The target was large ribosomal subunit protein uL10 from Pseudomonadota, a component of the ribosomal stalk. The sequence used may cover only one domain of the protein.

Target sequence: MSLNIEQKKAIVSELAAVAAGSPSLIAAEYRGLTVSEMTDLRKKARDQGIYVKVVRNTLARRAFSGTGFECIKDGLSGPLLLAFSSAEPGAAAKVMRDFAKTNEKLIIKLVVLDGKAFAAADIEKVANIPSLSQARSMFLGLLQAPLGKFVRVLSEPEAKFLRLLAAKRDQQQAA

The binder was a 63-residue minibinder with this starting sequence: SVGEEFERIMNMIFKQLGDNPDIQIYVVRRFGRLFSDMYRENGMEELARQIKRMAERMVRELQ

Backbone model:
Amino acid sequence: MSLNIEQKKAIVSELAAVAAGSPSLIAAEYRGLTVSEMTDLRKKARDQGIYVKVVRNTLARRAFSGTGFECIKDGLSGPLLLAFSSAEPGAAAKVMRDFAKTNEKLIIKLVVLDGKAFAAADIEKVANIPSLSQARSMFLGLLQAPLGKFVRVLSEPEAKFLRLLAAKRDQQQAA
Amino acid sequence: SVGEEFERIMNMIFKQLGDNPDIQIYVVRRFGRLFSDMYRENGMEELARQIKRMAERMVRELQ
């Protein structure tokens, strides 16, 4: 079944919009995946906020022209499954890596991060980029670790005093 | 300083990322913007500037 020109334009427009908002992209071959396996991948991707699309290379090349993903146009061959991260730069890499570990029919071809293409083997490094929440916790934890020593199981007056100390710490972040 | 703490955290992350400078530069820029913006949005301009300056220094040294 062939796509008409309006259907092709819609796909290109959708991909371009998603690409504009995405720091990273994983491209993979998916030959041999069953409908059930593909549905499972899409579900896992959706749970992590990852956009997954099966697309022909010609449409992908049109969508990526003038974007930060233009670097991959020459590395594409055959129909590809594309996974885009929006909020977490390593999220798509994690989902794709984990699925590929349990399903050898999914073959990682390219990893793109911030407009630069990386080899499939670099997916591990990209997947290990801490989430925004993890990075935030690391930063704040290092600055605030001494305060955790004062937490104890206490009666109501002592518990109220500890809540006051926590509130005072929060005030240190106000000008 | 928060700039020194930022550098320390980036170096901890680099141990997990490996030594690809392009990936390291991406991480420093992204988290530098994130934490600088977080402090600025909460009225802590001097702390935001310390993060920004350290992030810029680290990017220059990795290039």
């Amino acid at each position: 079944m062939s796509l008409n020109i309006e259907q092709k334009k819609a796909i290109v427009s959708e991909l371009a919009a998603v690409a504009a908002g995405s720091p990273s992209l994983i491209a993979a071959e998916y030959r041999g995946l069953t409908v059930s396996e593909m549905t499972d991948l899409r579900k896992k991707a959706r749970d992590q906020g990852i956009y997954v699309k099966v697309v022909r290379n010609t449409l992908a090349r049109r969508a990526f022209s003038g974007t930060g993903f233009e670097c991959i146009k020459d590395g594409l061959s055959g129909p590809l499954l594309l996974a885009f991260s929006s909020a977490e730069p390593g999220a798509a890499a994690k989902v794709m890596r984990d699925f590929a570990k349990t399903n050898e029919k999914l073959i990682i071809k390219l990893v793109v991060l911030d407009g630069k293409a990386f080899a499939a083997a670099d997916i591990e490094k990209v997947a290990n980029i801490p989430s925004l929440s993890q990075a935030r916790s690391m930063f704040l934890g290092l600055l605030q670790a001494p305060l955790g020593k004062f937490v104890r199981v206490l009666s109501e007056p002592e518990a109220k005093f500890l809540r006051l100390l926590a509130a005072k710490r929060d005030q240190q972040q106000a000008a | 300083s928060v700039g020194e703490e930022f550098e320390r955290i980036m170096n901890m992350i680099f141990k997990q990322l490996g030594d690809n400078p392009d990936i390291q530069i991406y991480v420093v820029r992204r988290f530098g913007r994130l934490f600088s913006d977080m402090y600025r949005e909460n009225g802590m301009e001097e702390l935001a500037r310390q993060i920004k300056r350290m992030a810029e220094r680290m990017v220059r040294e990795l290039q």

The site on the target ran from strand residues S24, L113, K116 and F118 and nearby loop residues P23, P89 and D114 to a helix bearing D122, K125 and N128. From there, a loop containing I129 and P130 led into a largely hydrophobic helical stretch with L132, A135, M138, F139, L142 and L143.

Every structure and binding outcome described here was computed, and none was measured. The mutants formed a ranked series, each made from the running best and compared with it. At first the running best was the starting design, which could not be placed reliably on the target.

For E5R, in the binder's first helix, the predicted binding verdict was neutral. The glutamate had no assignable contacts in the starting design, while the arginine lay against target L143. Arginine reverses the charge and has an aliphatic stem that can rest on a leucine, but this brought no clear advantage, and the mutation was not kept.

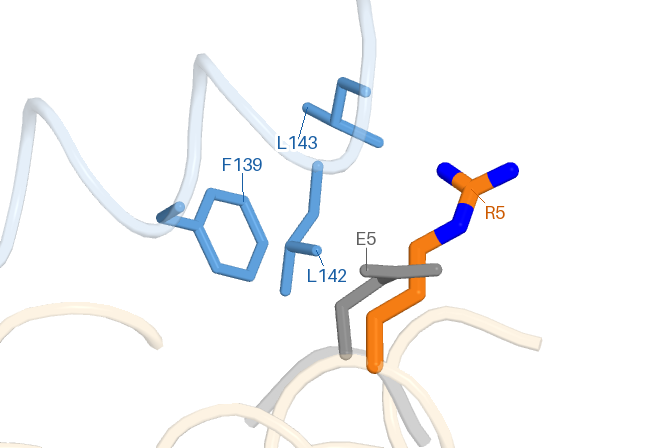
Binder mutation E5R, with the old side chain in gray, the new one in orange, and target residues F139, L142 and L143 in blue. Dashes in these pictures mark polar contacts in a single prediction; the text follows the consensus of the predictions, so the two can differ.

The Y39F mutant, altered in the second helix, had a predicted target affinity similar to that of the running best. The binder's placement was uncertain with either ring, so there were no contacts to compare. Removing the hydroxyl was not enough to settle the complex, and the starting design remained the running best.

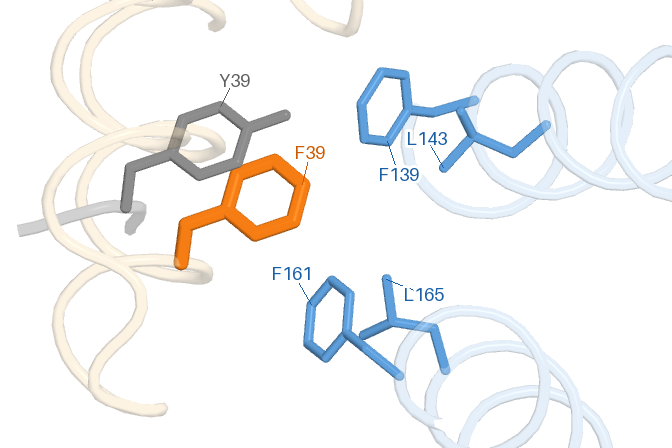
Binder mutation Y39F, shown with target F139, L143, F161 and L165.

L17V, in the first helix, was predicted to make the binder stickier toward the target. Where the leucine version had lacked a dependable binding mode, the valine sat against target N128 and I129, at the point where a helix gives way to a loop. Valine is hydrophobic like leucine but shorter, and it may have let the binder's helix come closer to this corner. L17V was carried forward.

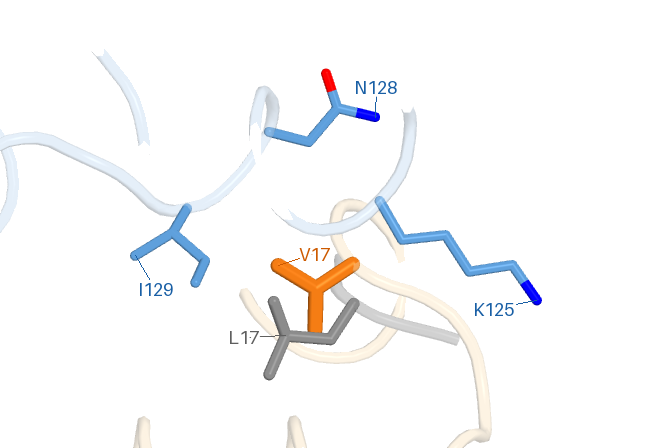
Binder mutation L17V, shown with target K125, N128 and I129.

Against the new running best, F31Y in the second helix was computed to be about equivalent. The phenylalanine had touched target P130 and A135. The tyrosine kept the A135 contact and formed a hydrogen bond to the backbone of P130. A hydroxyl has to give up water to make such a bond, so the gain and the cost may have cancelled. The binder retained F31.

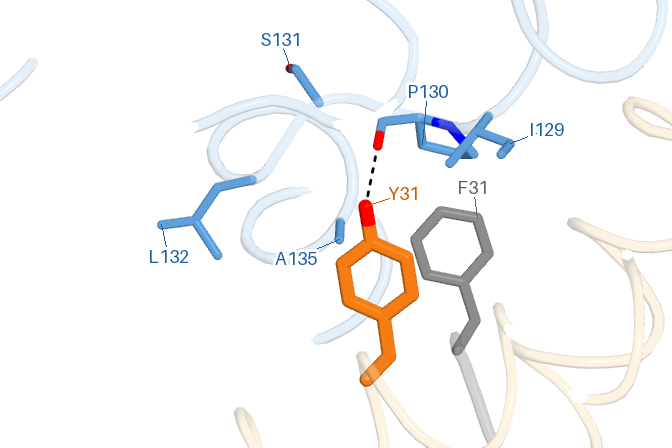
Binder mutation F31Y, shown with target I129, P130, S131, L132 and A135.

Looking at V17Y, the predicted binding verdict was strongly unfavorable. Valine had rested on target N128 and I129, but with tyrosine at this first-helix position the binder could no longer be placed with confidence. Together with the leucine result, this suggested that the space beside the target was too tight for a large side chain. V17 stayed.

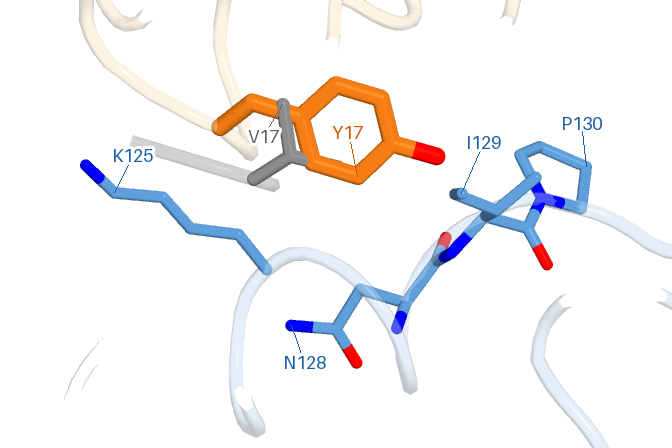
Binder mutation V17Y, shown with target K125, N128, I129 and P130.

The D22I mutant had a lower predicted affinity than the running best. In the binder's second helix, D22 had contacted target K116 and F118 and formed a salt bridge with the lysine. With isoleucine, no reliable arrangement of the complex emerged. An uncharged side chain cannot pair with the lysine's amino group, which was a plausible reason for the decline. The mutation was dropped.

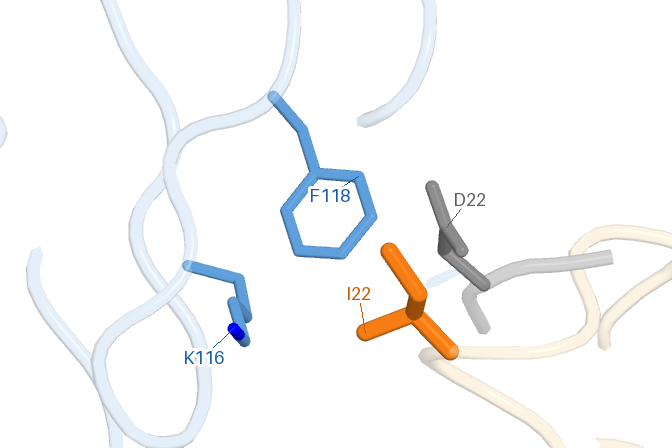
Binder mutation D22I, shown with target K116 and F118.

D22M, at the same position, left the binder less sticky toward the target in the prediction. Methionine still reached target K116 and F118, but the salt bridge was gone, the binder shifted, and its M38 lost contact with target F139. Both hydrophobic replacements had fared worse than aspartate, which pointed to the negative charge as the useful feature here. D22 was retained.

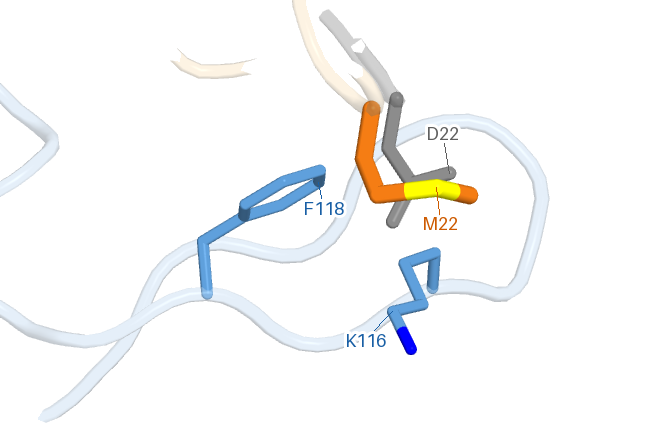
Binder mutation D22M, shown with target K116 and F118.

Compared with the running best, I23H in the second helix was predicted to bind far worse. The isoleucine had leaned on the ring of target F118, whereas the histidine mutant had no well-defined position on the target. A flat, polar imidazole was probably a poor substitute for an aliphatic side chain on this hydrophobic patch. The mutation was not kept.

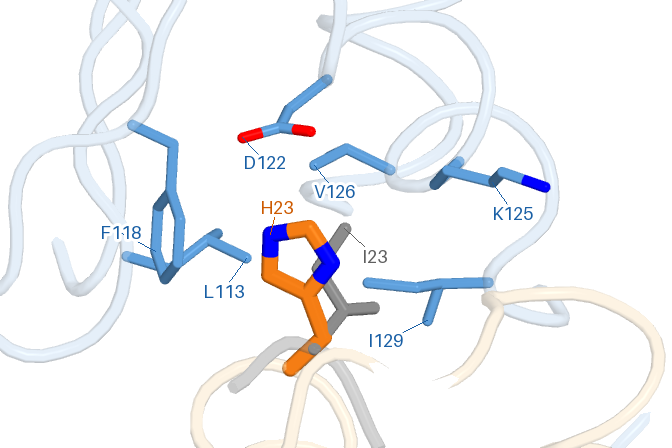
Binder mutation I23H, shown with target L113, F118, D122, K125, V126 and I129.

For V17D, the modelled binding verdict was unfavorable. The valine's contacts with target N128 and I129 gave way to an uncertain placement of the whole binder. Aspartate is close to valine in size, so bulk was an unlikely cause, and the cost of burying a charge beside I129 seemed more plausible. The residues tried at binder position 17 suggested a need for something both compact and nonpolar. The running best still carried L17V alone.

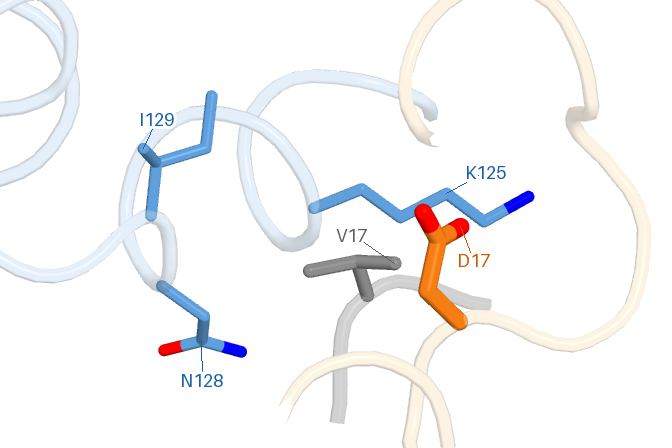
Binder mutation V17D, shown with target K125, N128 and I129.

The I9L mutant, altered in the first helix, had a far higher predicted affinity than the running best. Isoleucine had touched target M138, F139 and L142, while leucine touched only M138 and F139. The binder shifted, however, bringing its R8 against target L142 and its M12 against M138 and L142. In exchange, binder N20 left target F118, and binder M38 and Y39 left target F139.

Leucine branches farther from the backbone than isoleucine and is generally more comfortable in a helix. The change of shape may have seated the first helix better along the target's hydrophobic stretch, with the benefit spread over neighboring residues. The running best became I9L+L17V.

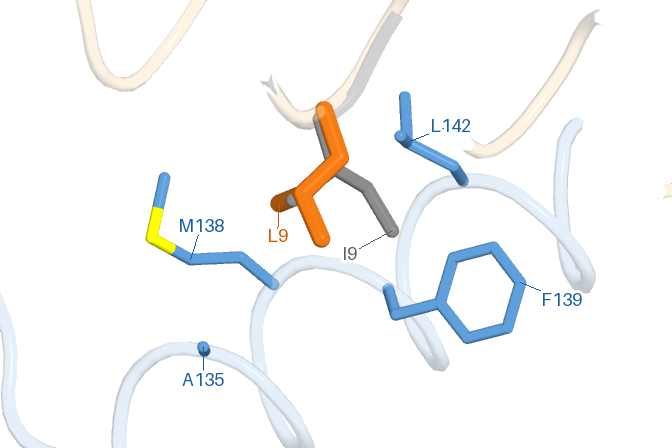
Binder mutation I9L, with the old binder laid onto the new pose and target A135, M138, F139 and L142 drawn.

L9K was predicted to render the binder far less sticky toward the target. Lysine kept the leucine's contacts with target M138 and F139 and added a hydrogen bond to the M138 backbone. The binder moved, and its Y39 met target L142 and hydrogen-bonded to that residue's backbone. Meanwhile, binder E5 lost target L143, and binder R8 and M12 lost L142. The new hydrogen bonds apparently did not make up for a charge on a hydrophobic surface and looser packing along the first helix. L9 stayed.

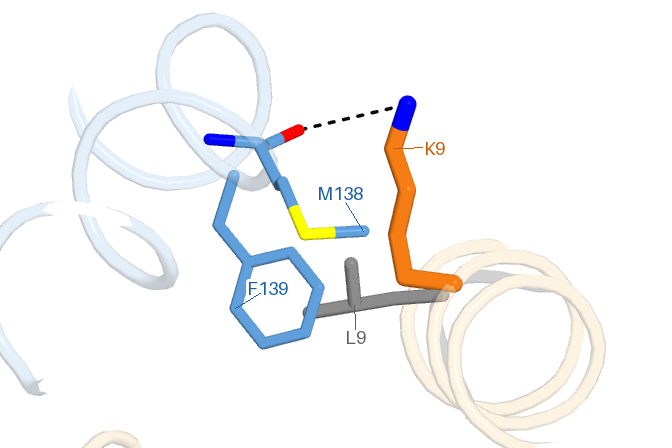
Binder mutation L9K, with the old binder laid onto the new pose and target M138 and F139 drawn.

Set against the running best, S1T came out worse in predicted binding. Neither serine nor threonine made a lasting contact with the target from this loop position at the binder's N terminus. Binder R8 did lose its contact with target L142, but the contacts did not explain how an added methyl group at the chain's end led to that. The serine was kept.

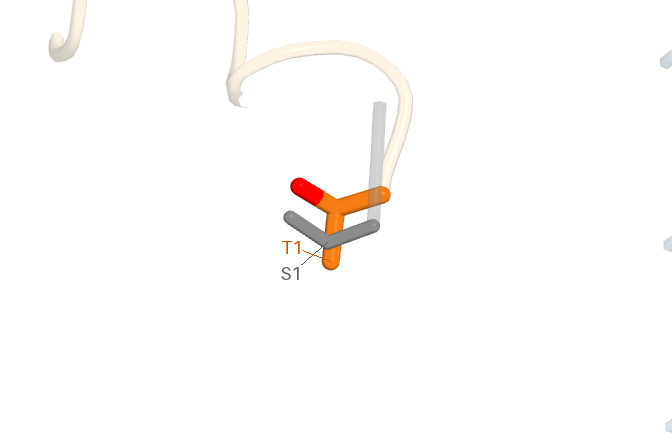
Binder mutation S1T, with no target residue close enough to be drawn.

Looking at I23V, the predicted binding verdict was neutral. In the running best, this second-helix isoleucine lay against target F118 and K125, and the valine lay against F118 and L113. The smaller residue preserved an aliphatic contact with the ring, which may explain why it was tolerated where histidine had not been. With no clear gain, I23 remained.

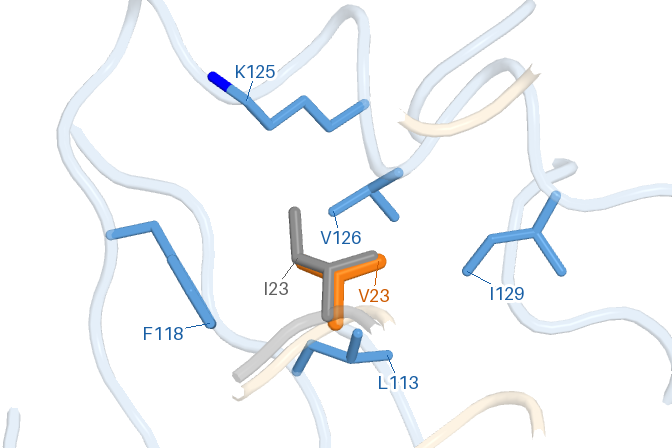
Binder mutation I23V, shown with target L113, F118, K125, V126 and I129.

The Y39F mutant, this time made on I9L+L17V, had a predicted affinity similar to that of the running best. Tyrosine had touched target L165, whereas phenylalanine met F139, F161 and L162. Elsewhere, binder V2 gained target F150, binder F6 gained target F139, and binder M38 traded target R136 for L165. The added hydrophobic contacts looked suited to the less polar ring, and they did not explain the lack of improvement. Y39F had now been neutral in two backgrounds and was again left out.

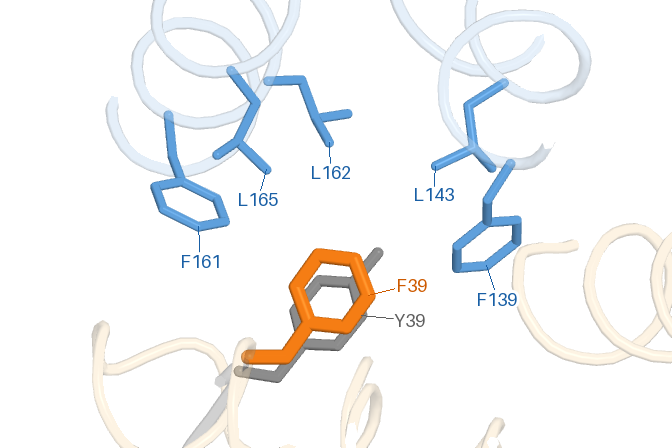
Binder mutation Y39F, shown with target F139, L143, F161, L162 and L165.

E5P made the binder stickier toward the target in the prediction. Proline touched target F139 and L143, just as glutamate had, but the binder settled differently. In the second helix, its Y26 gained contacts with target P23 and S24 and a hydrogen bond to the backbone of target P89. Binder R30 lost a salt bridge with target E88, and binder F31 lost its contact with target P130.

Proline is often tolerated near the start of a helix, and its compact, nonpolar ring may have suited F139 and L143 better than a charged side chain. That would fit the neutral result for arginine, although E5R was tested in a different background. The gain could also have come from the new seating of Y26. E5P was carried forward.

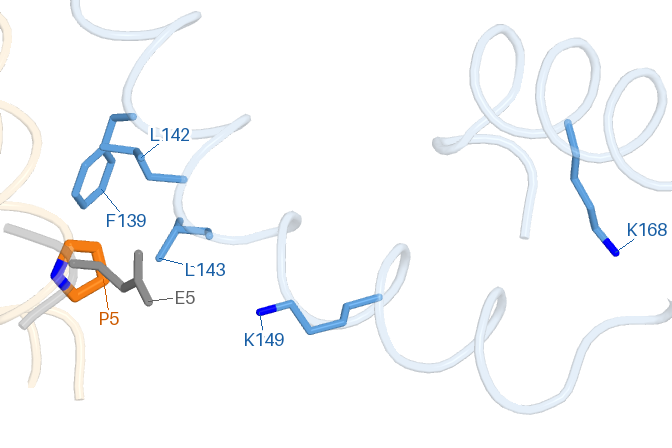
Binder mutation E5P, shown with target F139, L142, L143, K149 and K168.

Relative to the running best, Y26H was computed to bind worse. From the second helix, the tyrosine had reached target P23, S24, P89, L113, D114 and I129 and hydrogen-bonded to the P89 backbone. Histidine kept only L113 and D114, forming a hydrogen bond to the latter. Its smaller ring probably could not span the strands and loops that met here, and the mutation was not kept.

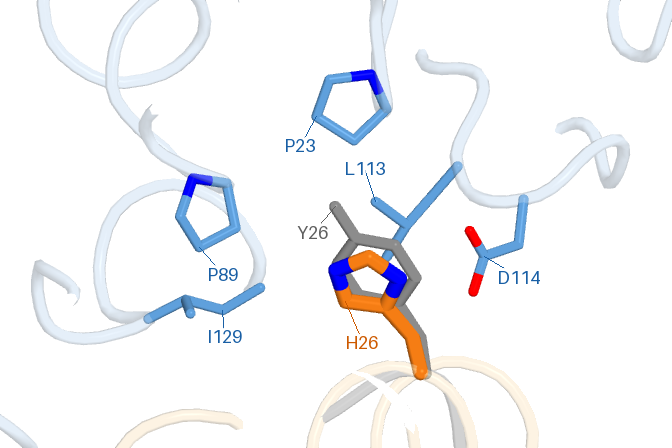
Binder mutation Y26H, with the old binder laid onto the new pose and target P23, P89, L113, D114 and I129 drawn.

The best design overall was E5P+I9L+L17V. It was predicted to bind far better than the starting design, and its interface was modelled with confidence.

Final sequence: SVGEPFERLMNMIFKQVGDNPDIQIYVVRRFGRLFSDMYRENGMEELARQIKRMAERMVRELQ

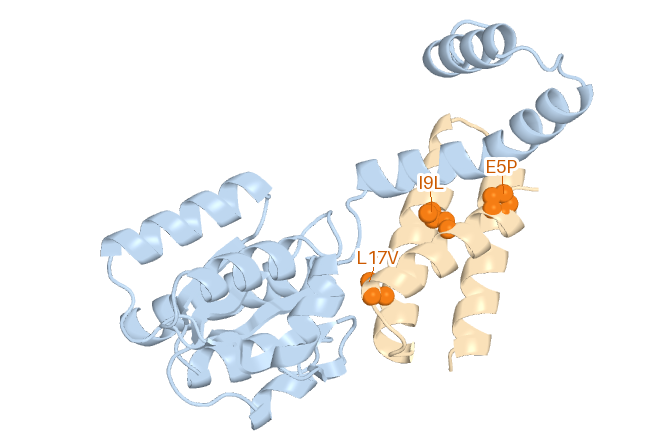
The whole final complex, with the target in pale blue, the binder in pale orange, and the side chains that differ from the start as orange spheres.

Taken together, the predictions favored a binder whose first helix laid mostly nonpolar side chains along target M138, F139, L142 and L143. Proline at binder position 5 and leucine at position 9 did this best among the residues tried, supported by R8 and M12. Farther along, binder I13 met target P130, binder Q16 made a backbone hydrogen bond with target N128, and position 17 called for a compact, nonpolar valine against target I129.

On the second helix, the predictions favored aspartate at position 22 to pair with target K116, isoleucine or valine at 23 against target F118, and tyrosine at 26 to reach target P23, S24 and the P89 backbone. Binder V27, R30, F31, L34, F35 and Y39 completed the surface from target P23 and P89 across to F139, and either phenylalanine or tyrosine was tolerated at 31 and 39 in the backgrounds tested. The binder changes predicted to be worth avoiding were lysine at 9, bulk or negative charge at 17, hydrophobic replacements at 22, histidine at 23 or 26 and, for reasons that remained unclear, threonine at 1.